The target is a protein containing a polymerase beta nucleotidyltransferase domain.

Target sequence: MSLPDKNRFGLTARDMQTLREIFDQYPEVKTVVVFGSRAKGTFAAGSDIDLAIMDRLKSEDVIRRIKSALDDSTLPYFVDLVGYHFLQDAAFKEHIDRVGVDLFCRGN

Starting binder, a helical minibinder of 80 residues: PSVEERIRAALLERDPRRSAALLRRIYREHPEELAAFFARIGLPGFTPEILGAYFEIKGPKAAARRAEKLRRLYLRALAQ

Backbone model:
């Protein structure tokens, strides 16, 4: 195979490095999971990246700041970022629990 | 005008929907040159496959949002 190395989420090493650099600026964020199509392997070439922060955060301010940093980055995908513990929809939480795959897990 | 001149004009268009429409037309005619332009300005992740998903598959509101991001990144590259 002669194609660029993409991981199971369809992301290159450059994509992963951009994500890591941004999340590393926020030490309260330790566990981020991929859900949705990229976790299930059903994504299309331009699919959004669906991410959930699994940590208990004091407020949604961190989520908003990370979204802004992702929007300003060279990442060629838009990211749908949610805070797991701020979600009210039990079915949505159950989806993340069922299909979520670690993107980053600091502290291991 | 050259393909590069058309790309620059499209990225400088202040109306995001018009910018997206211009970029979409350039993509249809010169997808590899459009991707090469973005690679040269530090945006190698905007391959022909991704540009197609941006401008051919998404609706015009989504395409405008993407054109707006590319314009911001282009203006940032110019300021360097």
């Amino acid at each position: 195979m002669s194609l660029p190395d993409k991981n199971r989420f369809g992301l290159t090493a450059r994509d992963m490095q951009t994500l890591r650099e941004i999340f590393d600026q926020y030490p309260e964020v330790k566990t981020v999971v991929v859900f949705g199509s990229r976790a299930k392997g059903t994504f299309a070439a331009g699919s959004d990246i669906d991410l959930a922060i699994m940590d208990r955060l004091k407020s949604e301010d961190v989520i908003r700041r990370i979204k802004s940093a992702l929007d300003d980055s060279t990442l060629p995908y838009f990211v749908d970022l949610v805070g797991y513990h701020f979600l009210q929809d039990a079915a949505f939480k159950e989806h993340i629990d069922r299909v979520g795959v670690d993107l980053f897990c600091r502290g291991n | 005008p050259s393909v590069e001149e058309r790309i620059r004009a499209a990225l400088l268009e202040r109306d995001p929907r018009r910018s997206a429409a211009l970029l979409r037309r350039i993509y249809r005619e010169h997808p590899e040159e459009l991707a090469a332009f973005f690679a040269r300005i530090g945006l190698p992740g905007f391959t022909p496959e991704i540009l197609g998903a941006y401008f051919e598959i998404k609706g015009p509101k989504a395409a405008a949002r993407r054109a707006e991001k590319l314009r911001r990144l282009y203006l940032r590259a110019l300021a360097q």

The site consisted mostly of loops and spanned two stretches of the target, one around Ala45 and Asp48, the other from Asp72 to Phe78. It offered nonpolar surfaces, acidic side chains and exposed backbone. At the start, binder loop residues Leu43 and Phe46 rested on target Thr74 and Pro76, while the binder's fourth and fifth helices supplied the other contacts.

Every gain, loss or lack of change described here, like every structure, was estimated by computation rather than measured. Each design was made from, and compared with, the best one so far, called the incumbent.

## Design 1

The swaps F46I+K58A+R76M reduced predicted binding. Binder Ile46 still met target Pro76, and binder position 58 had no stable contact before or after. Binder Met76, however, could not replace arginine's hydrogen bond to the target Asp72 backbone. That loss may have contributed, and gains elsewhere, including a salt bridge from binder Glu49 to target Lys6, did not compensate.

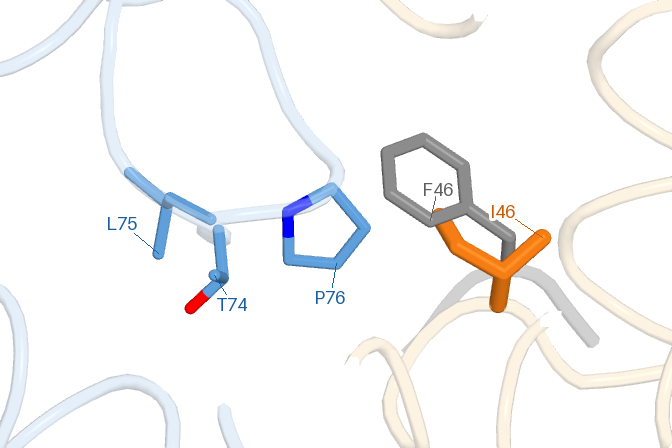
Binder swap F46I beside target Thr74, Leu75 and Pro76, with the old side chain gray, the new one orange and target residues blue. Here and below, any dashes link polar atoms that lie close in one sampled model; a bond that most other predictions lack is treated as absent in the text.

## Design 2

With E49L+R65A, the modelled interaction became much weaker. Binder Leu49 in helix 4 still touched target Ala45, and binder Ala65 in helix 5 still touched target Phe78. Two charges and much of the bulk at position 65 were gone, but the contacts themselves did not explain the drop.

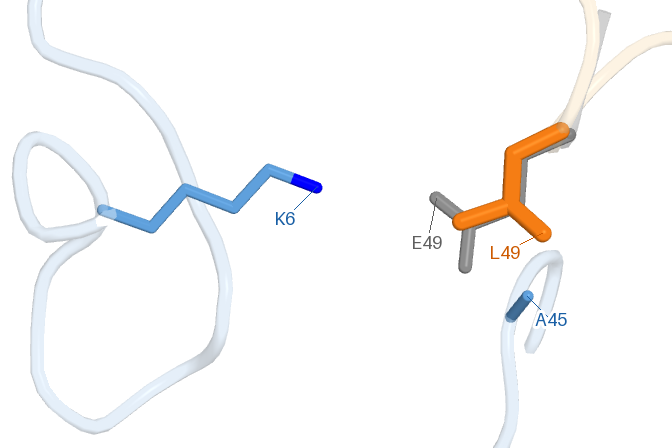
E49L near target Lys6 and Ala45.

## Design 3

E49R+I50L+A53P, all in helix 4, was far inferior by the score. Binder Glu49 and Ile50 had lain against target Ala45 and Tyr77, and binder Ala53 had grazed target Gly46. The variant could not be placed reliably. Proline may have distorted the helix, although the charge reversal and altered branching came with it.

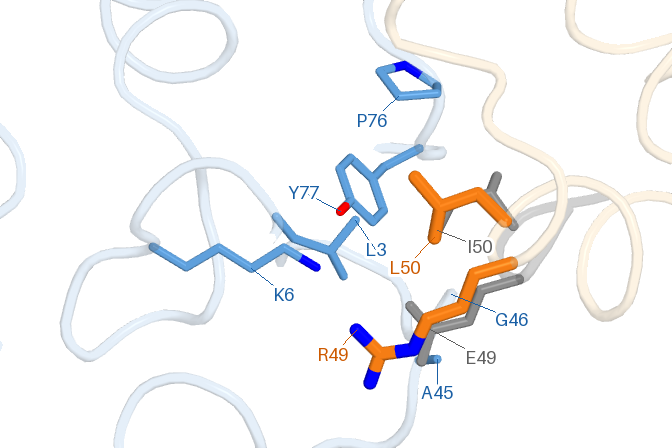
I50L and E49R among target Lys6, Ala45, Pro76 and Tyr77.

## Design 4

P48A+K69I improved predicted binding. In helix 5, binder Lys69 had hydrogen-bonded to the backbone of target Ser73 and Leu75, whereas Ile69 lay against target Phe78. Binder position 48, in helix 4, made no lasting contact in either form.

Elsewhere, binder Tyr54 lost its packing against target Pro76 but gained a hydrogen bond to the target Phe78 backbone, and binder Lys58 formed a salt bridge with target Asp48. This rearrangement may have repaid the lost bonds, though neither swap could be credited alone. Both were carried forward in the new incumbent.

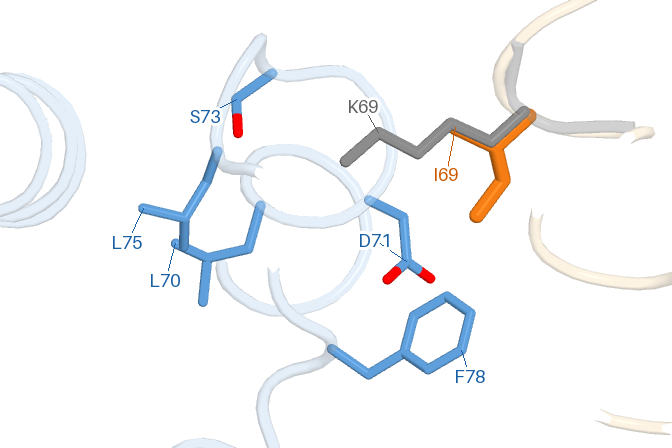
K69I with target Ser73, Leu75 and Phe78.

## Design 5

Y54F+K58H+R66L was computed to be highly unfavorable. Phenylalanine removed the hydroxyl of binder Tyr54, which had bonded to the backbone of target Pro76 and Phe78. Histidine, shorter and usually neutral, was probably a poor substitute for binder Lys58 beside target Gly46 and Asp48. Binder Arg66 had leaned on target Phe78, but with no dependable binding orientation, the new contacts were unknown.

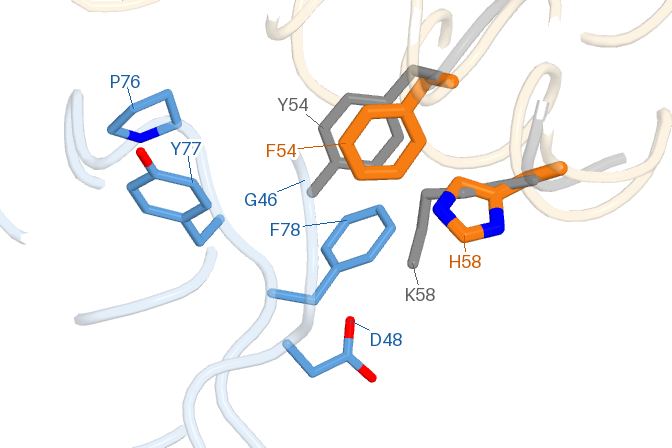
Y54F and K58H overlaid on the incumbent's pose, near target Gly46, Asp48, Pro76 and Phe78.

## Design 6

The P44I+E49Y+Y54F variant was predicted to bind far more weakly. Binder Pro44 had touched target Arg14, and binder Glu49 target Ala45, but the variant's position was uncertain. A looser loop, a bulky ring at position 49 and the loss of binder Tyr54's hydrogen bonds were all possible causes.

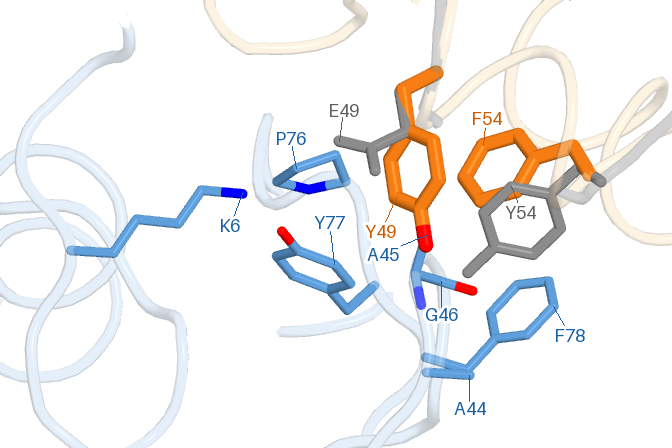
Y54F and E49Y overlaid on the incumbent's pose, near target Lys6, Ala45, Pro76 and Phe78.

## Design 7

Y54F+R66M was inferior by the score. Binder Phe54 and Met66 both stayed against target Phe78, whose ring is a reasonable partner for nonpolar side chains. The evident loss was the hydrogen bonding from binder Tyr54 to the backbone of target Pro76 and Phe78, which apparently went uncompensated in this sequence.

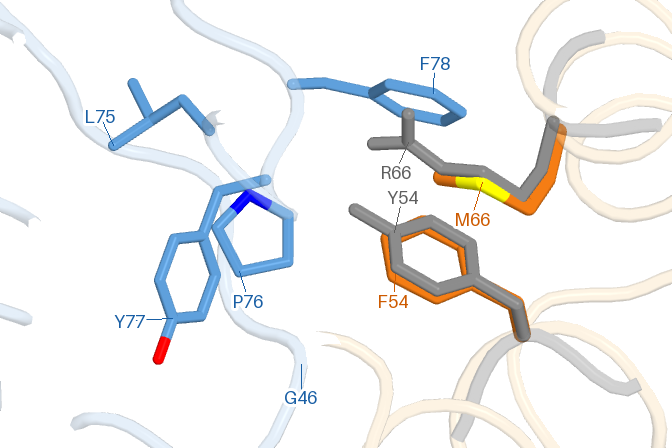
Y54F and R66M beside target Gly46, Pro76 and Phe78.

## Design 8

I50A+R65V sharply reduced predicted binding. Binder Ile50 had contacted target Tyr77, while binder Arg65 had lain along target Phe78 and formed a salt bridge with target Asp71. No trustworthy complex emerged, perhaps because the shorter side chains gave up packing and charge pairing together.

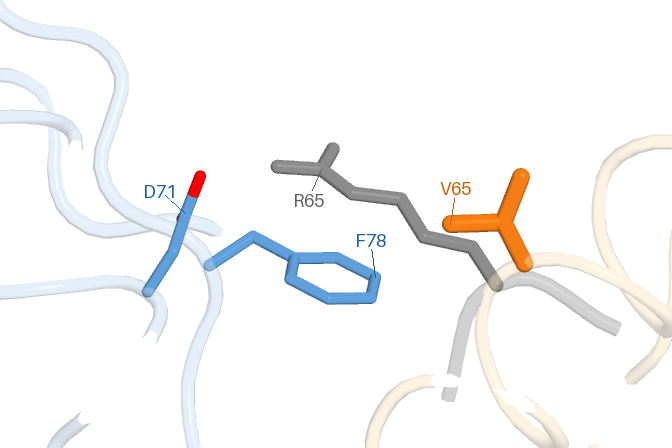
R65V overlaid on the incumbent's pose, with target Asp71 and Phe78.

## Design 9

After R66P+L73D, the modelled interaction was much weaker. Binder Arg66 had contacted target Phe78, and binder Leu73 had skimmed target Asp72 and Ser73. The variant had no well-defined placement. Proline could have disrupted helix 5, and the new aspartate could have been repelled by target Asp72.

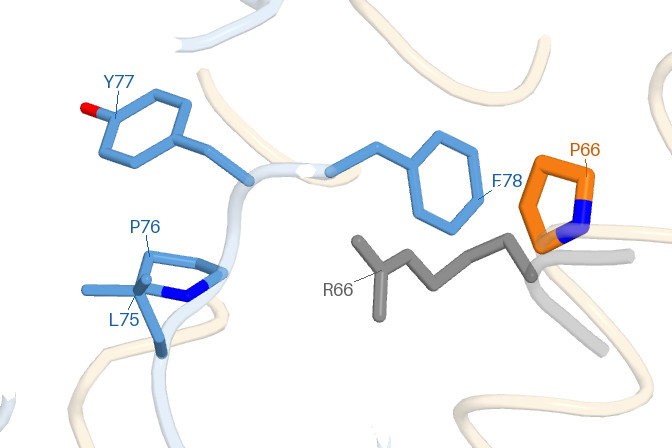
R66P overlaid on the incumbent's pose, facing target Leu75 through Phe78.

## Design 10

I50M+R66M was far inferior by the score. Binder Ile50 and Arg66 had met target Tyr77 and Phe78, respectively, and the methionines could not be positioned with confidence. Since a design containing R66M had already kept a defined interface, suspicion fell on position 50, where a flexible chain may have fitted less well than branched isoleucine.

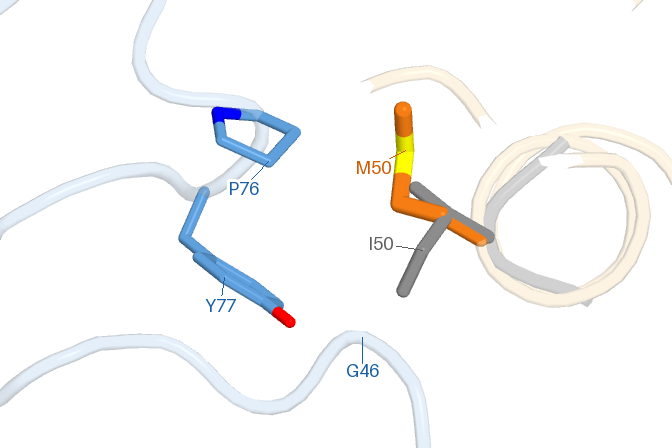
I50M overlaid on the incumbent's pose, by target Gly46, Pro76 and Tyr77.

## Design 11

L22M+R66M+E68D left predicted binding essentially unchanged. Binder positions 22, in helix 2, and 68, in helix 5, had no persistent target contact before or after. Binder Met66 took over arginine's contact with target Phe78, suggesting that this packing did not require a positive charge. The incumbent was retained.

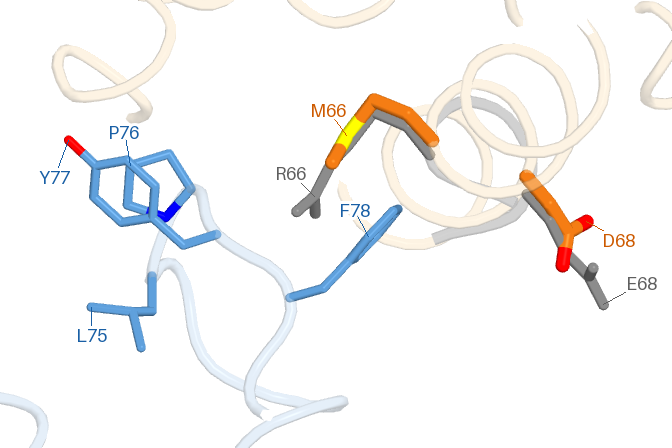
R66M and E68D with target Leu75 through Phe78.

## Design 12

A62F+R66N was computed to be strongly unfavorable. In helix 5, binder Ala62 had only brushed target Phe78, while binder Arg66 had rested against it. The variant's orientation was unresolved. A large ring at position 62 may have crowded the site, and short, polar asparagine may have covered the target's ring poorly.

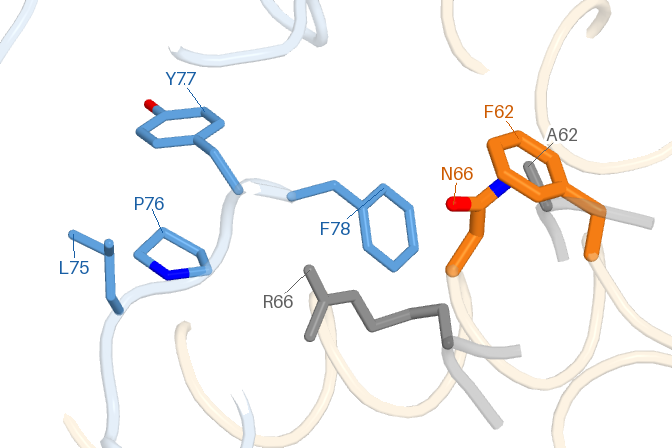
R66N and A62F near target Pro76, Tyr77 and Phe78.

## Design 13

With F46V+I69Y, the binder was predicted to bind much more weakly. Its Phe46 and Ile69 had contacted target Pro76 and Phe78, and no reliable arrangement replaced theirs. Valine offered less surface in the loop and tyrosine needed more room on helix 5, so either could have spoiled the fit.

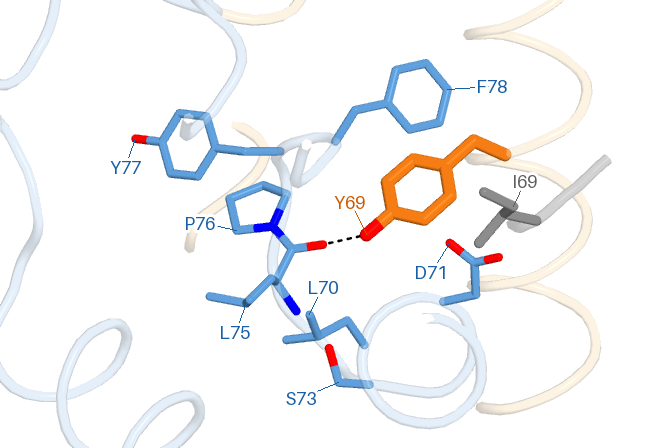
I69Y amid target Leu70, Ser73, Leu75 and Phe78.

## Design 14

E49Q+R76E greatly reduced predicted binding. Binder Glu49 had sat against target Ala45, and binder Arg76 had donated a hydrogen bond to the target Asp72 backbone. The new contacts could not be established. Glutamate cannot normally donate that bond and would bring negative charge toward an acidic patch, making it the likelier cause, though the glutamine was not tested separately.

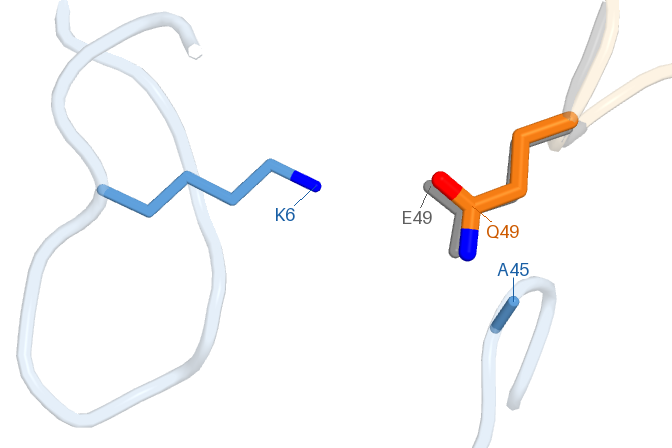
E49Q overlaid on the incumbent's pose, next to target Lys6 and Ala45.

## Design 15

R66M+I69F+R72N made the modelled interaction far weaker. Binder Arg66 and Ile69 had both touched target Phe78, and binder Arg72 had formed a salt bridge with target Asp72. The variant lacked a credible docking position, possibly because it lost that charge pair while adding an aromatic ring at position 69.

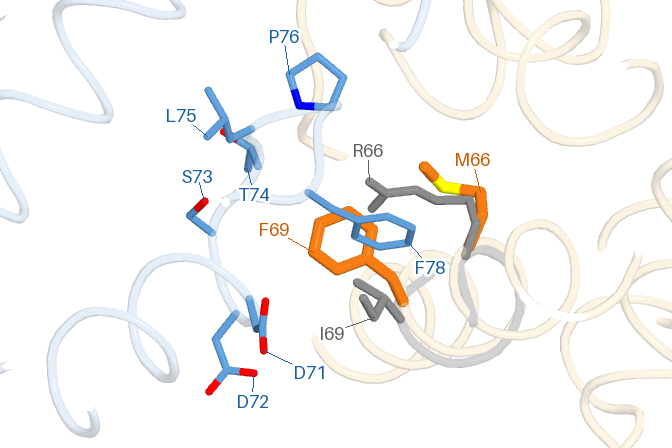
I69F and R66M overlaid on the incumbent's pose, near target Asp72, Ser73, Leu75 and Phe78.

## Design 16

G45L+K58Y+I69Y was inferior by the score, by a wide margin. Binder Gly45 had made glancing contact with target Pro76, binder Lys58 had bonded to target Gly46 and Asp48, and binder Ile69 had met target Phe78. Placement was again uncertain. This fitted the idea that position 69 disfavored aromatic rings, although those had always come with other swaps.

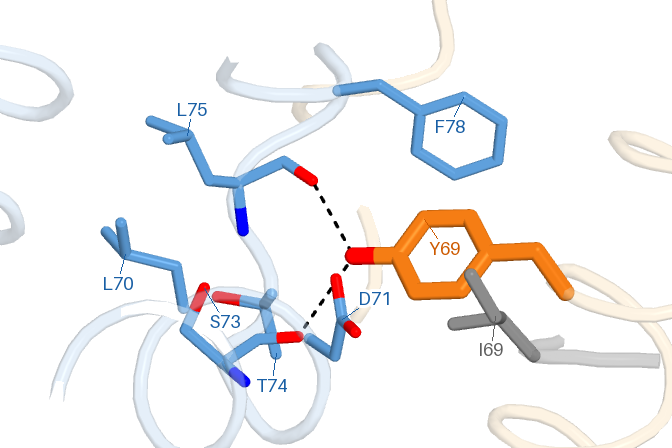
I69Y beside target Asp71, Ser73, Leu75 and Phe78.

## Design 17

Y54M+L73S was predicted to bind far more weakly. Methionine removed both the ring and the hydroxyl with which binder Tyr54 had engaged target Pro76 and Phe78. Serine replaced binder Leu73, at the fringe of target Asp72 and Ser73, with a poorer helix former. Either might explain why no convincing complex was obtained.

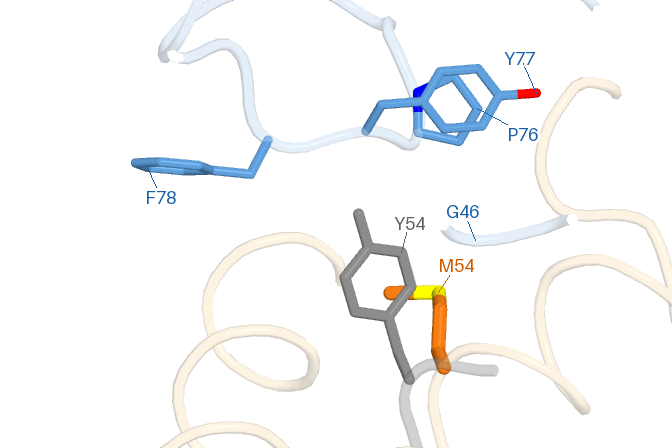
Y54M with target Gly46, Pro76, Tyr77 and Phe78.

## Design 18

G45W+K58F was computed to be very unfavorable. Binder Trp45 reached target Arg14, Thr74 and Pro76, well beyond glycine's slight contact. Binder Phe58 touched target Gly46 but lacked lysine's backbone hydrogen bond and its salt bridge to target Asp48, which paired with binder Arg66 instead. Binder Pro44 also lost target Arg14, and binder Tyr54 lost target Phe78. The added bulk seemed to displace more useful interactions than it supplied.

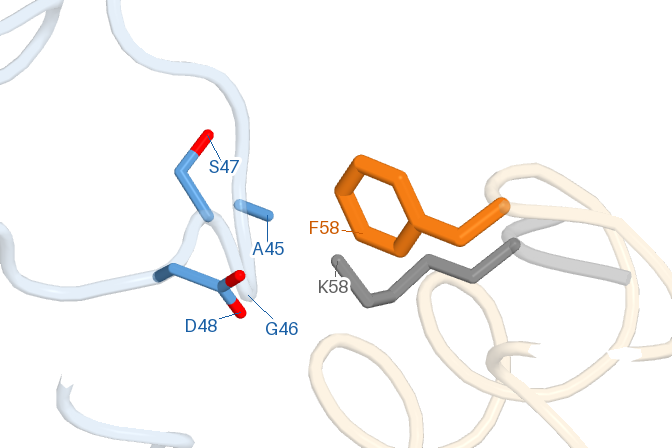
K58F alongside target Ala45 through Asp48.

## Design 19

Y54F+R66M+I69K greatly improved predicted binding. Binder Lys69 gave up isoleucine's contact with target Phe78 and recovered the hydrogen bonds to the backbone of target Ser73 and Leu75. Binder Phe54 and Met66 covered target Phe78, with Phe54 also reaching target Gly46. Binder Glu49 gained a salt bridge to target Lys6, and binder Ala53 and Leu73 settled against target Ala45 and Thr74. Tyrosine's hydrogen bonds were lost, as was the bridge from binder Lys58 to target Asp48.

Design 7 had differed only in having isoleucine at position 69, so lysine turned an unfavorable pair of swaps into a strongly favorable combination. Its backbone bonds may have seated the binder in a way that suited the nonpolar residues. This design became the incumbent.

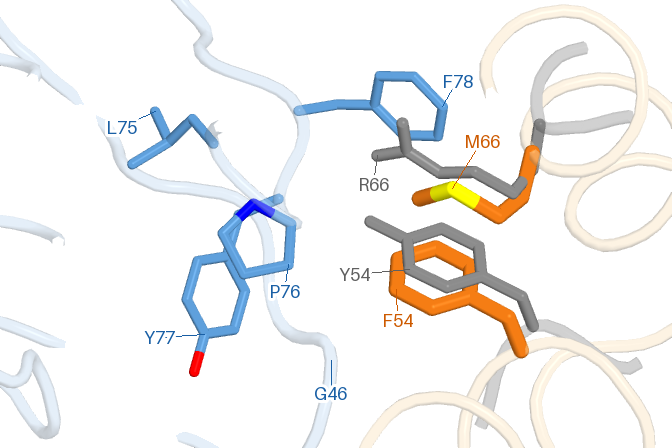
Y54F and R66M against target Gly46 and Leu75 through Phe78.

## What the predictions favored

Design 19 was the best overall and was predicted to bind much more tightly than the start. With Lys69 restored, its net swaps were P48A+Y54F+R66M.

Final sequence: PSVEERIRAALLERDPRRSAALLRRIYREHPEELAAFFARIGLPGFTAEILGAFFEIKGPKAAARMAEKLRRLYLRALAQ

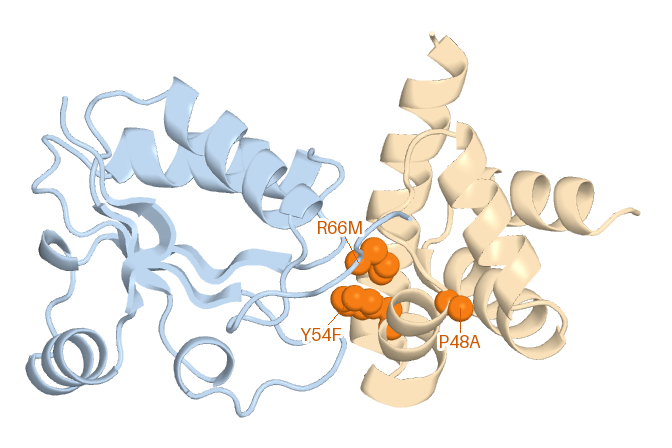
The final complex, with the target pale blue, the binder pale orange and side chains that differ from the start as orange spheres.

The predictions favored nonpolar packing around target Phe78, supplied by the binder's aromatic Phe54, flexible Met66 and long Arg65. Beside these, the binder's hydrophobic Phe46 and Ile50 met target Pro76 and Tyr77, its Leu43 and Leu73 met target Thr74, its small Ala53 met target Ala45, and its Pro44 met target Arg14.

They also favored long, positively charged donors for the target's exposed backbone: binder Lys69 for target Ser73 and Leu75, binder Lys58 for target Gly46, and binder Arg76 for target Asp72. Acidic binder Glu49 complemented target Lys6. These preferences depended on context, since binder Ile69 was part of an improvement while Tyr54 and Arg66 were present, but Phe54 and Met66 paid off only with Lys69.

Changes to avoid, by these predictions, included prolines at binder positions 53 and 66, aromatic rings at 58, 62 or 69, bulk at 45, acids facing target Asp72, and replacements of binder Phe46, Glu49, Ile50 or Arg65. Each was tried only alongside other swaps, so these cautions applied most firmly to the combinations tested.